# Edits to a minibinder against prefoldin subunit beta

The starting design is a 90-residue minibinder that lays its fifth strand alongside a strand of its target, prefoldin subunit beta from Methanoculleus marisnigri.

Target sequence: MENIPPKVQNQLAMLQQMQQQLQTVVSQKGQYELTIREARRAVEDLADVPEDAAVFMNVGSVMMQKSKEQVLASLNERIETLELRVKSLEKQEKALQGRFEQLSSQIRGALEGKQQPPGPA

Starting design: GIETTTKTFDAGNYIITFIVEEKGDEIKITVIERDKKTNEEEIAFILPLKAPPPDKPQKFYVLKPNGPAFKAAKKILKEEFNIEVVIIGQ

Structure prediction before any mutation:
Amino acid sequence: MENIPPKVQNQLAMLQQMQQQLQTVVSQKGQYELTIREARRAVEDLADVPEDAAVFMNVGSVMMQKSKEQVLASLNERIETLELRVKSLEKQEKALQGRFEQLSSQIRGALEGKQQPPGPA
Amino acid sequence: GIETTTKTFDAGNYIITFIVEEKGDEIKITVIERDKKTNEEEIAFILPLKAPPPDKPQKFYVLKPNGPAFKAAKKILKEEFNIEVVIIGQ
């Protein structure tokens, strides 16, 4: 590896950058998925809450009273929004994984082809 | 007038203080957490309630409970104040 061609050196740097991007996307997706799970549990728990009950939510350091209807509407809207964001991140994740594998294959071929003449495209 | 009662409980790393203010049929419970190591106090939450019926606990539904000692505060609310806190979304 001491005499890596400049093109392969650039490709290795790009591979590392893609790995960092992939880690970011996966982390963001995981955070949204956790939030969706919590919100869905809250919707399920609200089924047992009386319709006229007050529900208290923390907003910063202040606990605010809301109706069951208001909380349900807020939770469902949040779930829908976050699900769209997860789908977008899933597409980004798959695209990055595909490009990572393609670049990895190109780097492997370039290193192995160092012992063989290049072929036509 | 307003009737005020204060109760304080030891909850491990925290001291939990309940300030109960009664005005007619309205009750306000302020829960304060004091960190034993730093001696800093913070209001964990404030519960505006009505007095419970004699034979049933009053239920209080909470999404995203606040404060590191909330589980201890929930237990104390049930045992000392006949208030059942139901945590939503766990």

Binder Y61 and L63 form backbone hydrogen bonds with target F56. Binder F45, L47 and V62 gather around target M63, while the binder's last three residues meet a target helix.

All structures and outcomes here come from computational prediction, not experiment. Each candidate is made from, and compared with, the best design so far, called the parent.

## 1. What do Y61L, V62F and I88H do together?

The candidate is predicted to bind more weakly. In the parent, Y61 rests on target V49, P50, A53 and V55, binder V62 on target M63, and binder I88 on target D45 and L46. The new complex is too uncertain to show which change matters.

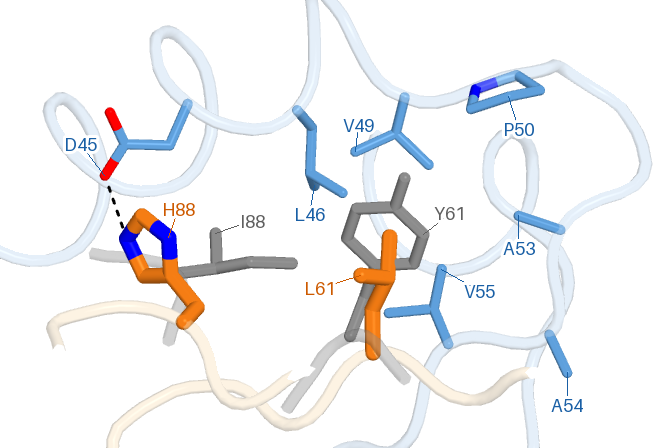
Y61L and I88H near target D45, L46, V49 and V55, with old side chains gray, new ones orange and target residues blue. The close-ups each come from a single predicted structure, whose polar contacts are dashed; the description keeps to bonds found in a majority of the models.

## 2. How do F60V, Y61L and Q90W fare?

Predicted binding weakens, with no reliable placement. Strand 5 loses two rings, including the one covering target F56, and the terminal residue bonded to target R41 grows. Reduced packing is plausible, but no edit is isolated.

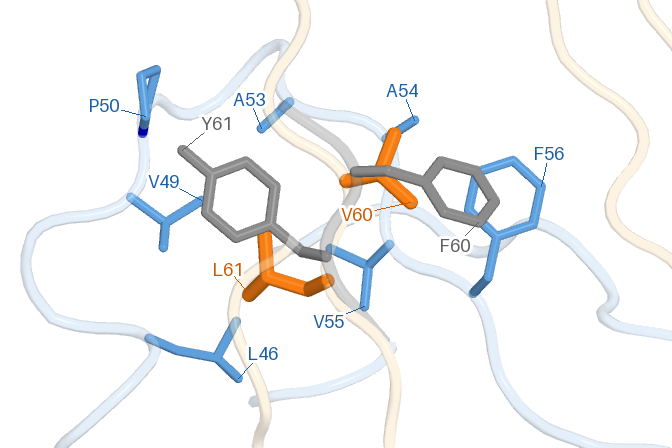
Y61L and F60V near target V49, V55 and F56.

## 3. What about I88H alone?

It is predicted to bind more weakly. On strand 6, a polar ring replaces the branched hydrocarbon touching target D45 and L46. The resulting pose is uncertain, but histidine may suit that leucine poorly.

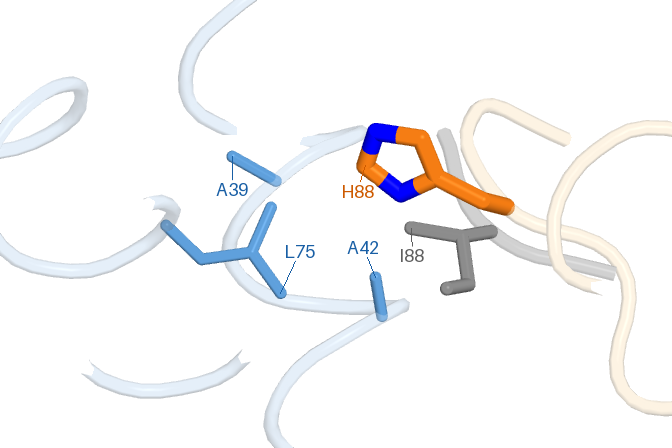
I88H near target A39, A42 and L75, with the old binder laid onto the new pose.

## 4. What follows from F60W, K64E and G89Y?

Weaker binding is predicted, without a dependable pose. The edits enlarge the ring on target F56, reverse a loop charge beside target N58, and replace a flexible glycine bonded to target D45. Any could be responsible.

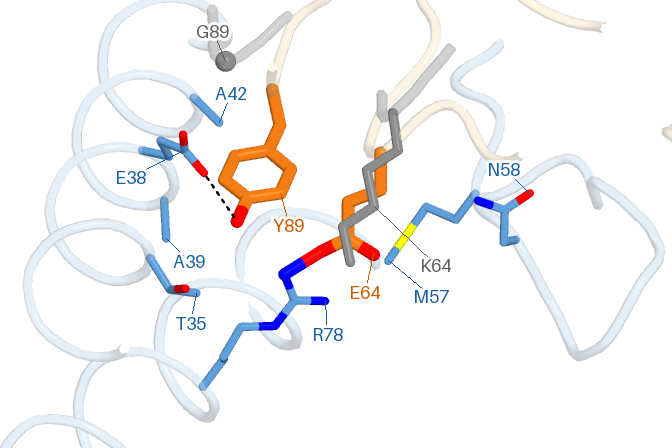
G89Y and K64E near target E38, A42, N58 and R78.

## 5. How does I88S compare?

This candidate is expected to bind more weakly, and its placement is unclear. Small serine and larger histidine both fall short, suggesting that the patch at target L46 prefers a nonpolar partner.

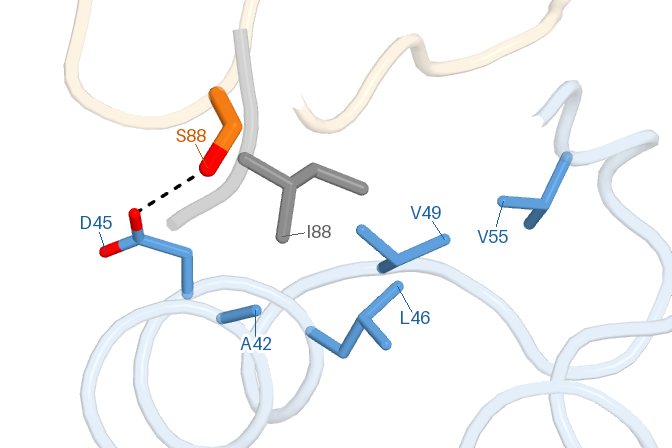
I88S near target A42, D45 and L46.

## 6. What does L63H change?

Predicted binding stays about level, and the parent stands. This strand 5 leucine touches target M57 and pairs with target F56 through its backbone. Histidine could preserve that pairing, though the pose is too doubtful to tell.

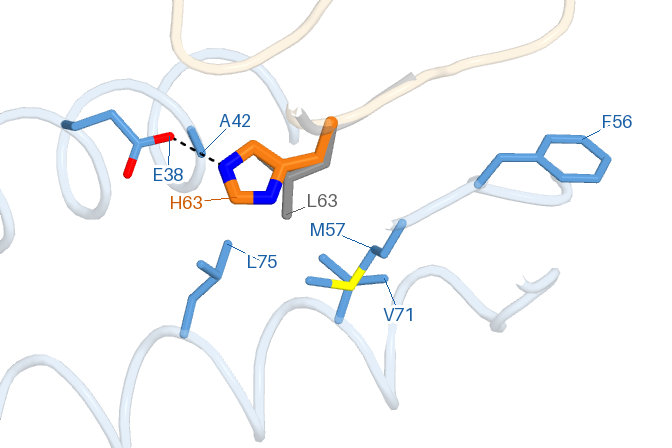
L63H near target F56, M57, V71 and L75.

## 7. And L63F?

The candidate is predicted to bind more weakly. Phenylalanine is larger than leucine or histidine and may crowd the space beside target M57, but no trustworthy pose confirms this.

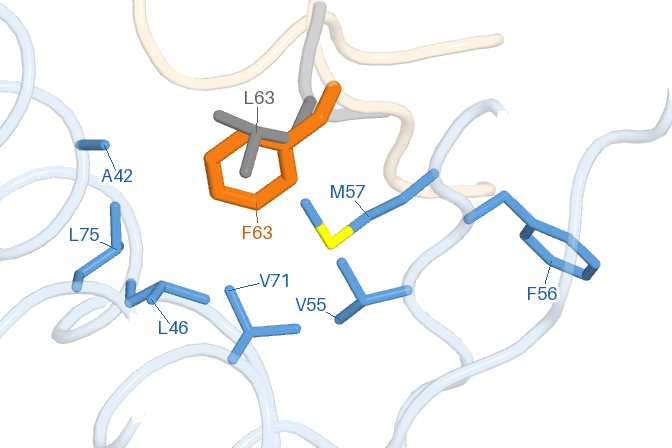
L63F near target F56, M57, V71 and L75.

## 8. What happens with P48Y, K64Y and N66Y?

Modelled binding is weaker. In the parent, strand 4's P48 grazes target F56, while loop residues K64 and N66 meet target N58. Three bulky rings may be hard to accommodate, though their contacts are unresolved.

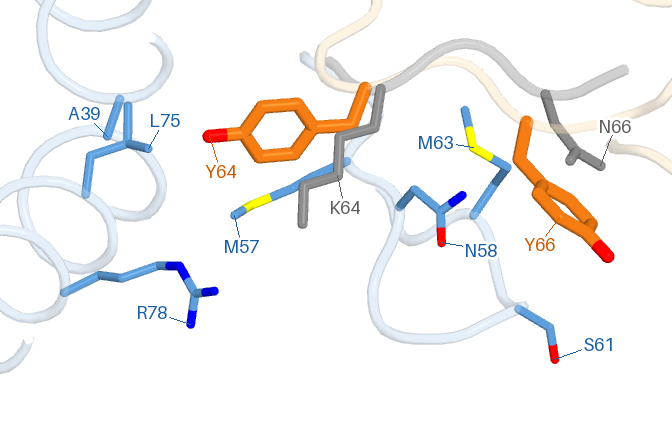
K64Y and N66Y near target M57, N58 and M63.

## 9. What is the effect of F9V?

The candidate is predicted to bind more tightly and becomes the parent. Neither residue at this strand 1 position keeps contact with the target, so direct contacts do not explain the gain.

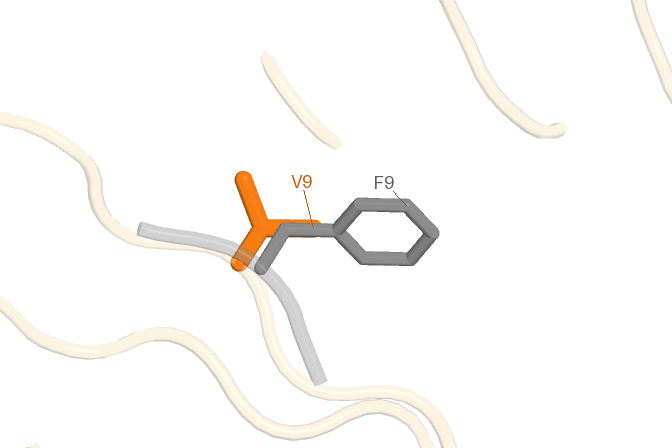
F9V, with the old binder laid onto the new pose and no target residue close enough to draw.

## 10. How does Y61F fare?

Predicted binding is essentially unchanged, so Y61 stays. Phenylalanine keeps the packing on target V49, P50, A53 and V55 and the backbone bonds to target A54 and F56, suggesting that the hydroxyl adds little. Nearby, binder K64 trades polar contacts for packing.

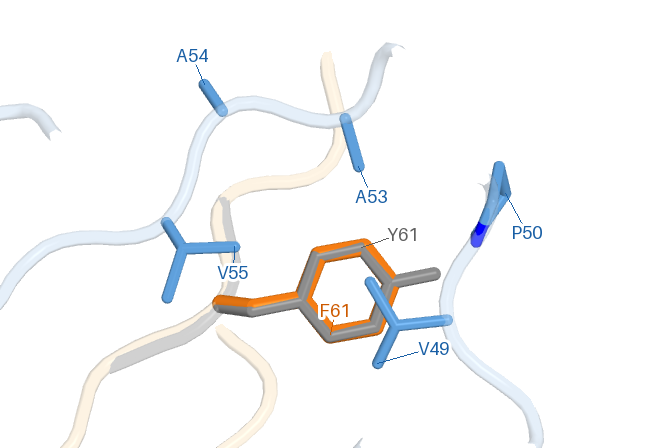
Y61F near target V49, P50, A53 and V55.

## 11. What does A44S do?

It is predicted to bind far more weakly. A44, on strand 4, has no lasting target contact, and the candidate cannot be placed reliably, so contacts offer no explanation. A polar hydroxyl might disturb the binder's own packing.

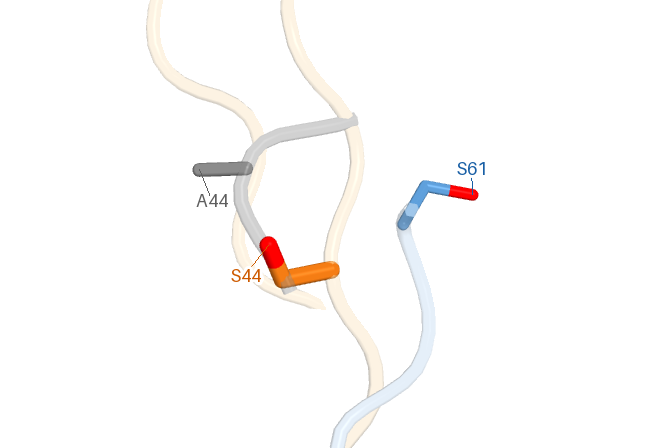
A44S near target S61, with the old binder laid onto the new pose.

## 12. What comes of K23E, L63V and K64L?

Tighter binding is predicted, and all three edits carry forward. Binder V63 keeps the backbone bond to target F56 and the contact with target M57, and adds target V71 and L75. Binder L64 gives up lysine's salt bridge to target E38 and bond to target N58, instead lying against target E38 and A42.

Binder L49 also gains target F56, and binder I88 gains target A42, while position 23 on strand 2 still has no steady contact. Broader nonpolar packing on the target's helices may explain the gain, but no single edit can be credited.

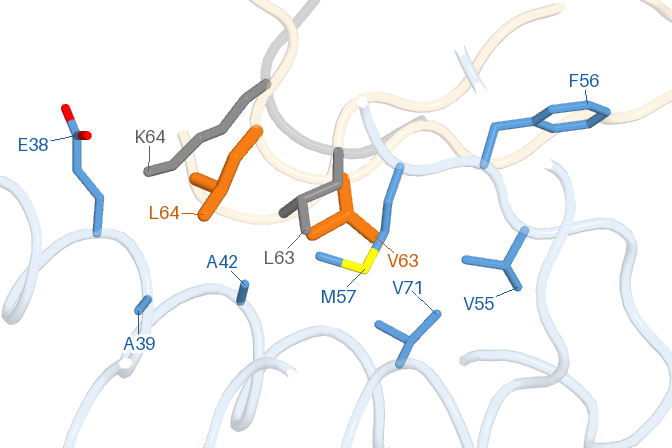
L63V and K64L near target E38, A42, M57 and V71.

## 13. How do L47W, P48Y and Y61V compare?

The candidate is predicted to bind about as tightly and is not kept. Binder W47 retains target F56 and M63, and binder Y48 settles against target V62. Binder V61 keeps its backbone bonds but no longer reaches target P50 or A53. With other packing also lost, gains and losses may cancel.

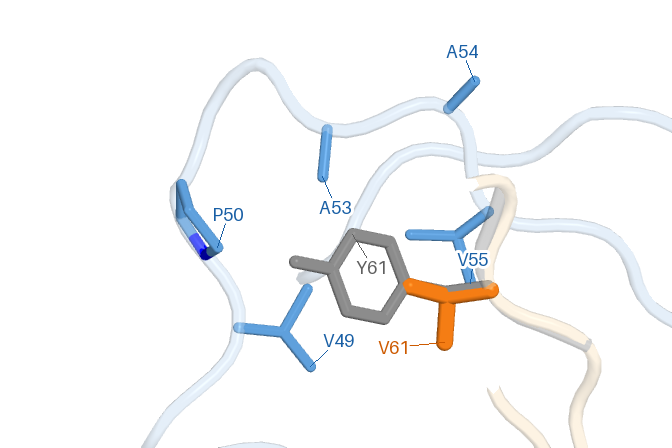
Y61V near target V49, P50, A53 and V55.

## 14. What about N39G?

Computed binding is about the same, and the parent remains. Neither residue at this strand 4 position steadily touches the target. Elsewhere, contacts shift without evident cost, including the loss of binder I46's backbone bonds to target S61 and M63.

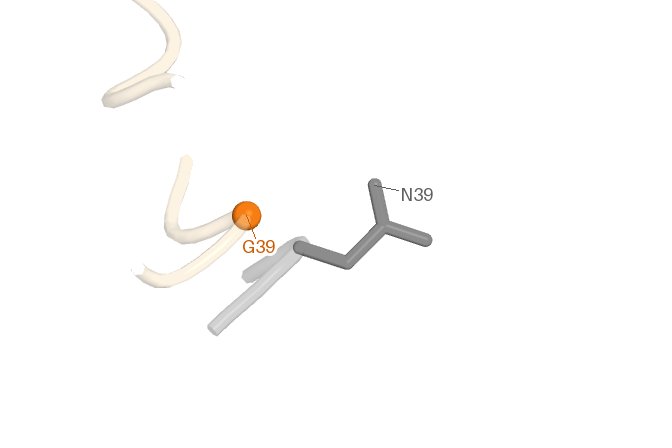
N39G, with the old binder laid onto the new pose and no target residue close enough to draw.

## 15. What does P48I change?

Predicted binding holds level, so P48 stays. Unlike proline, isoleucine has a backbone NH, and here it pairs with target M63 while touching target V62. Lost contacts from binder F45 to target M63 and binder V63 to target M57 may offset this.

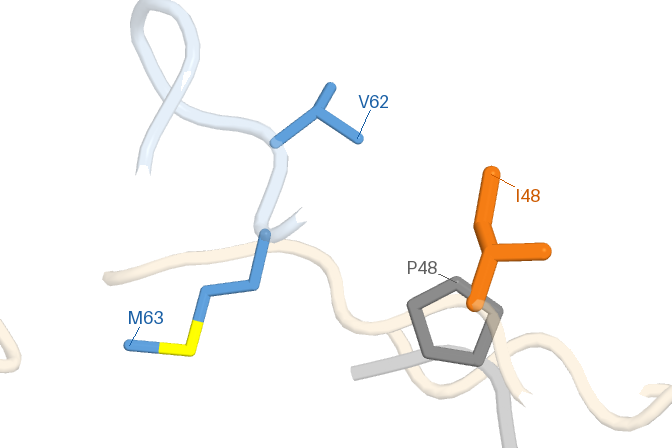
P48I near target V62 and M63.

## 16. What does V62F do alone?

The candidate is predicted to bind far more tightly and becomes the parent. Valine on strand 5 reaches only target M63, whereas phenylalanine spans target F56 and M63. The ring probably fills this hydrophobic patch better, outweighing lost contacts from binder L47 to target M63 and binder V63 to target M57. In candidate 1, the accompanying edits or the different parent may have masked its value.

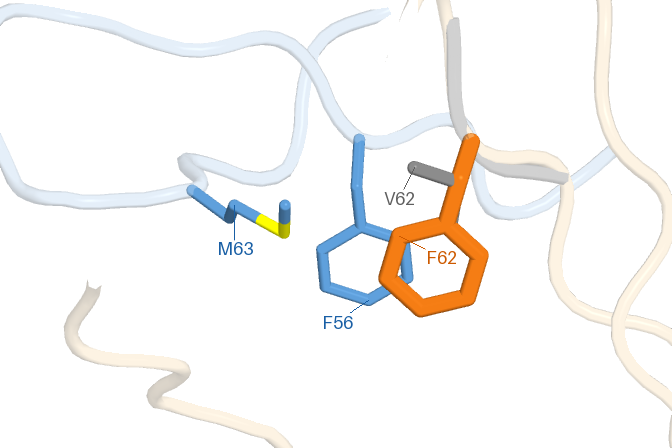
V62F near target F56 and M63.

## 17. How does L49F fare?

No clear change in binding is predicted, and L49 stays. Either side chain reaches target F56 from strand 4, so the ring gains no new partner, while binder I88 loses touch with target L46.

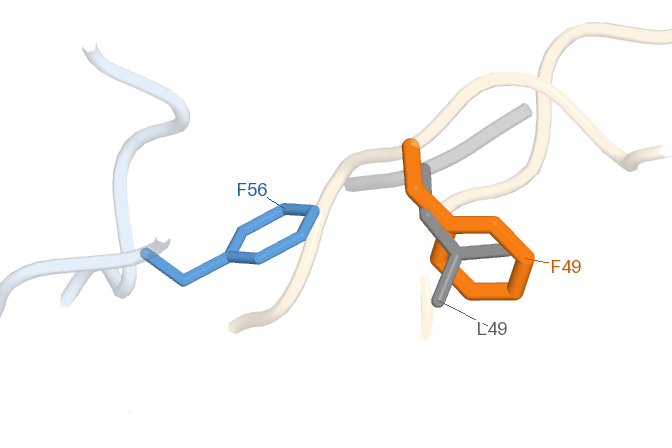
L49F near target F56.

## 18. What does L47W do alone?

It is predicted to bind more weakly. Tryptophan keeps target F56 and adds target M63, but binder I46, L49 and F70 lose their packing on target V62, F56 and M63, respectively. Its bulk may displace these neighbours. Candidate 13 tolerates it with different companions and a smaller residue at binder position 62, so context probably matters.

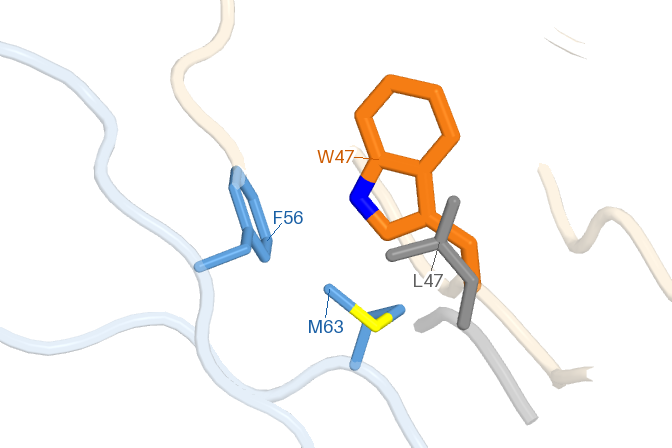
L47W near target F56 and M63.

## What does this target want?

Candidate 16 is the best overall, carrying F9V, K23E, V62F, L63V and K64L. It is predicted to bind far more tightly than the start, with moderate confidence in the modelled interface.

Final design: GIETTTKTVDAGNYIITFIVEEEGDEIKITVIERDKKTNEEEIAFILPLKAPPPDKPQKFYFVLPNGPAFKAAKKILKEEFNIEVVIIGQ

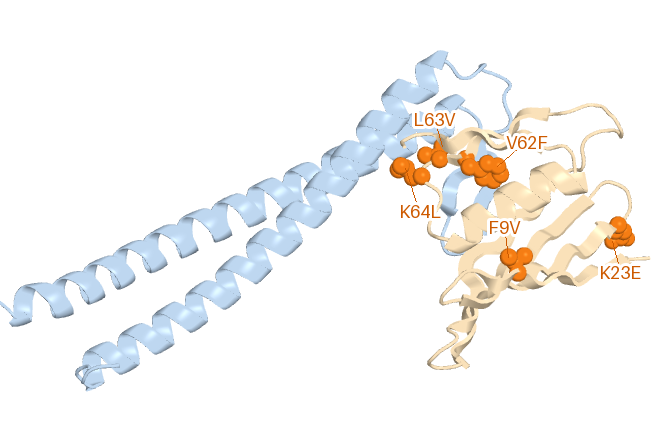
The final complex, with the target pale blue, the binder pale orange and side chains that differ from the start as orange spheres.

The predictions favor paired strands surrounded by nonpolar packing. Binder Y61 and V63 make backbone bonds along the target's A54 to F56 stretch, and binder I46 pairs with target S61 and M63. The patch at target F56 and M63 prefers phenylalanine to valine at binder position 62, supported by binder F45, L47, L49, F60 and F70.

Binder position 61 accepts tyrosine or phenylalanine. Against the target's helices, the favored set is aliphatic: binder V63, L64 and I88. Away from direct contact, the predictions favor binder V9 and A44. They argue against serine at binder position 44, histidine or serine at 88, phenylalanine at 63, and tryptophan at 47 once F62 is present.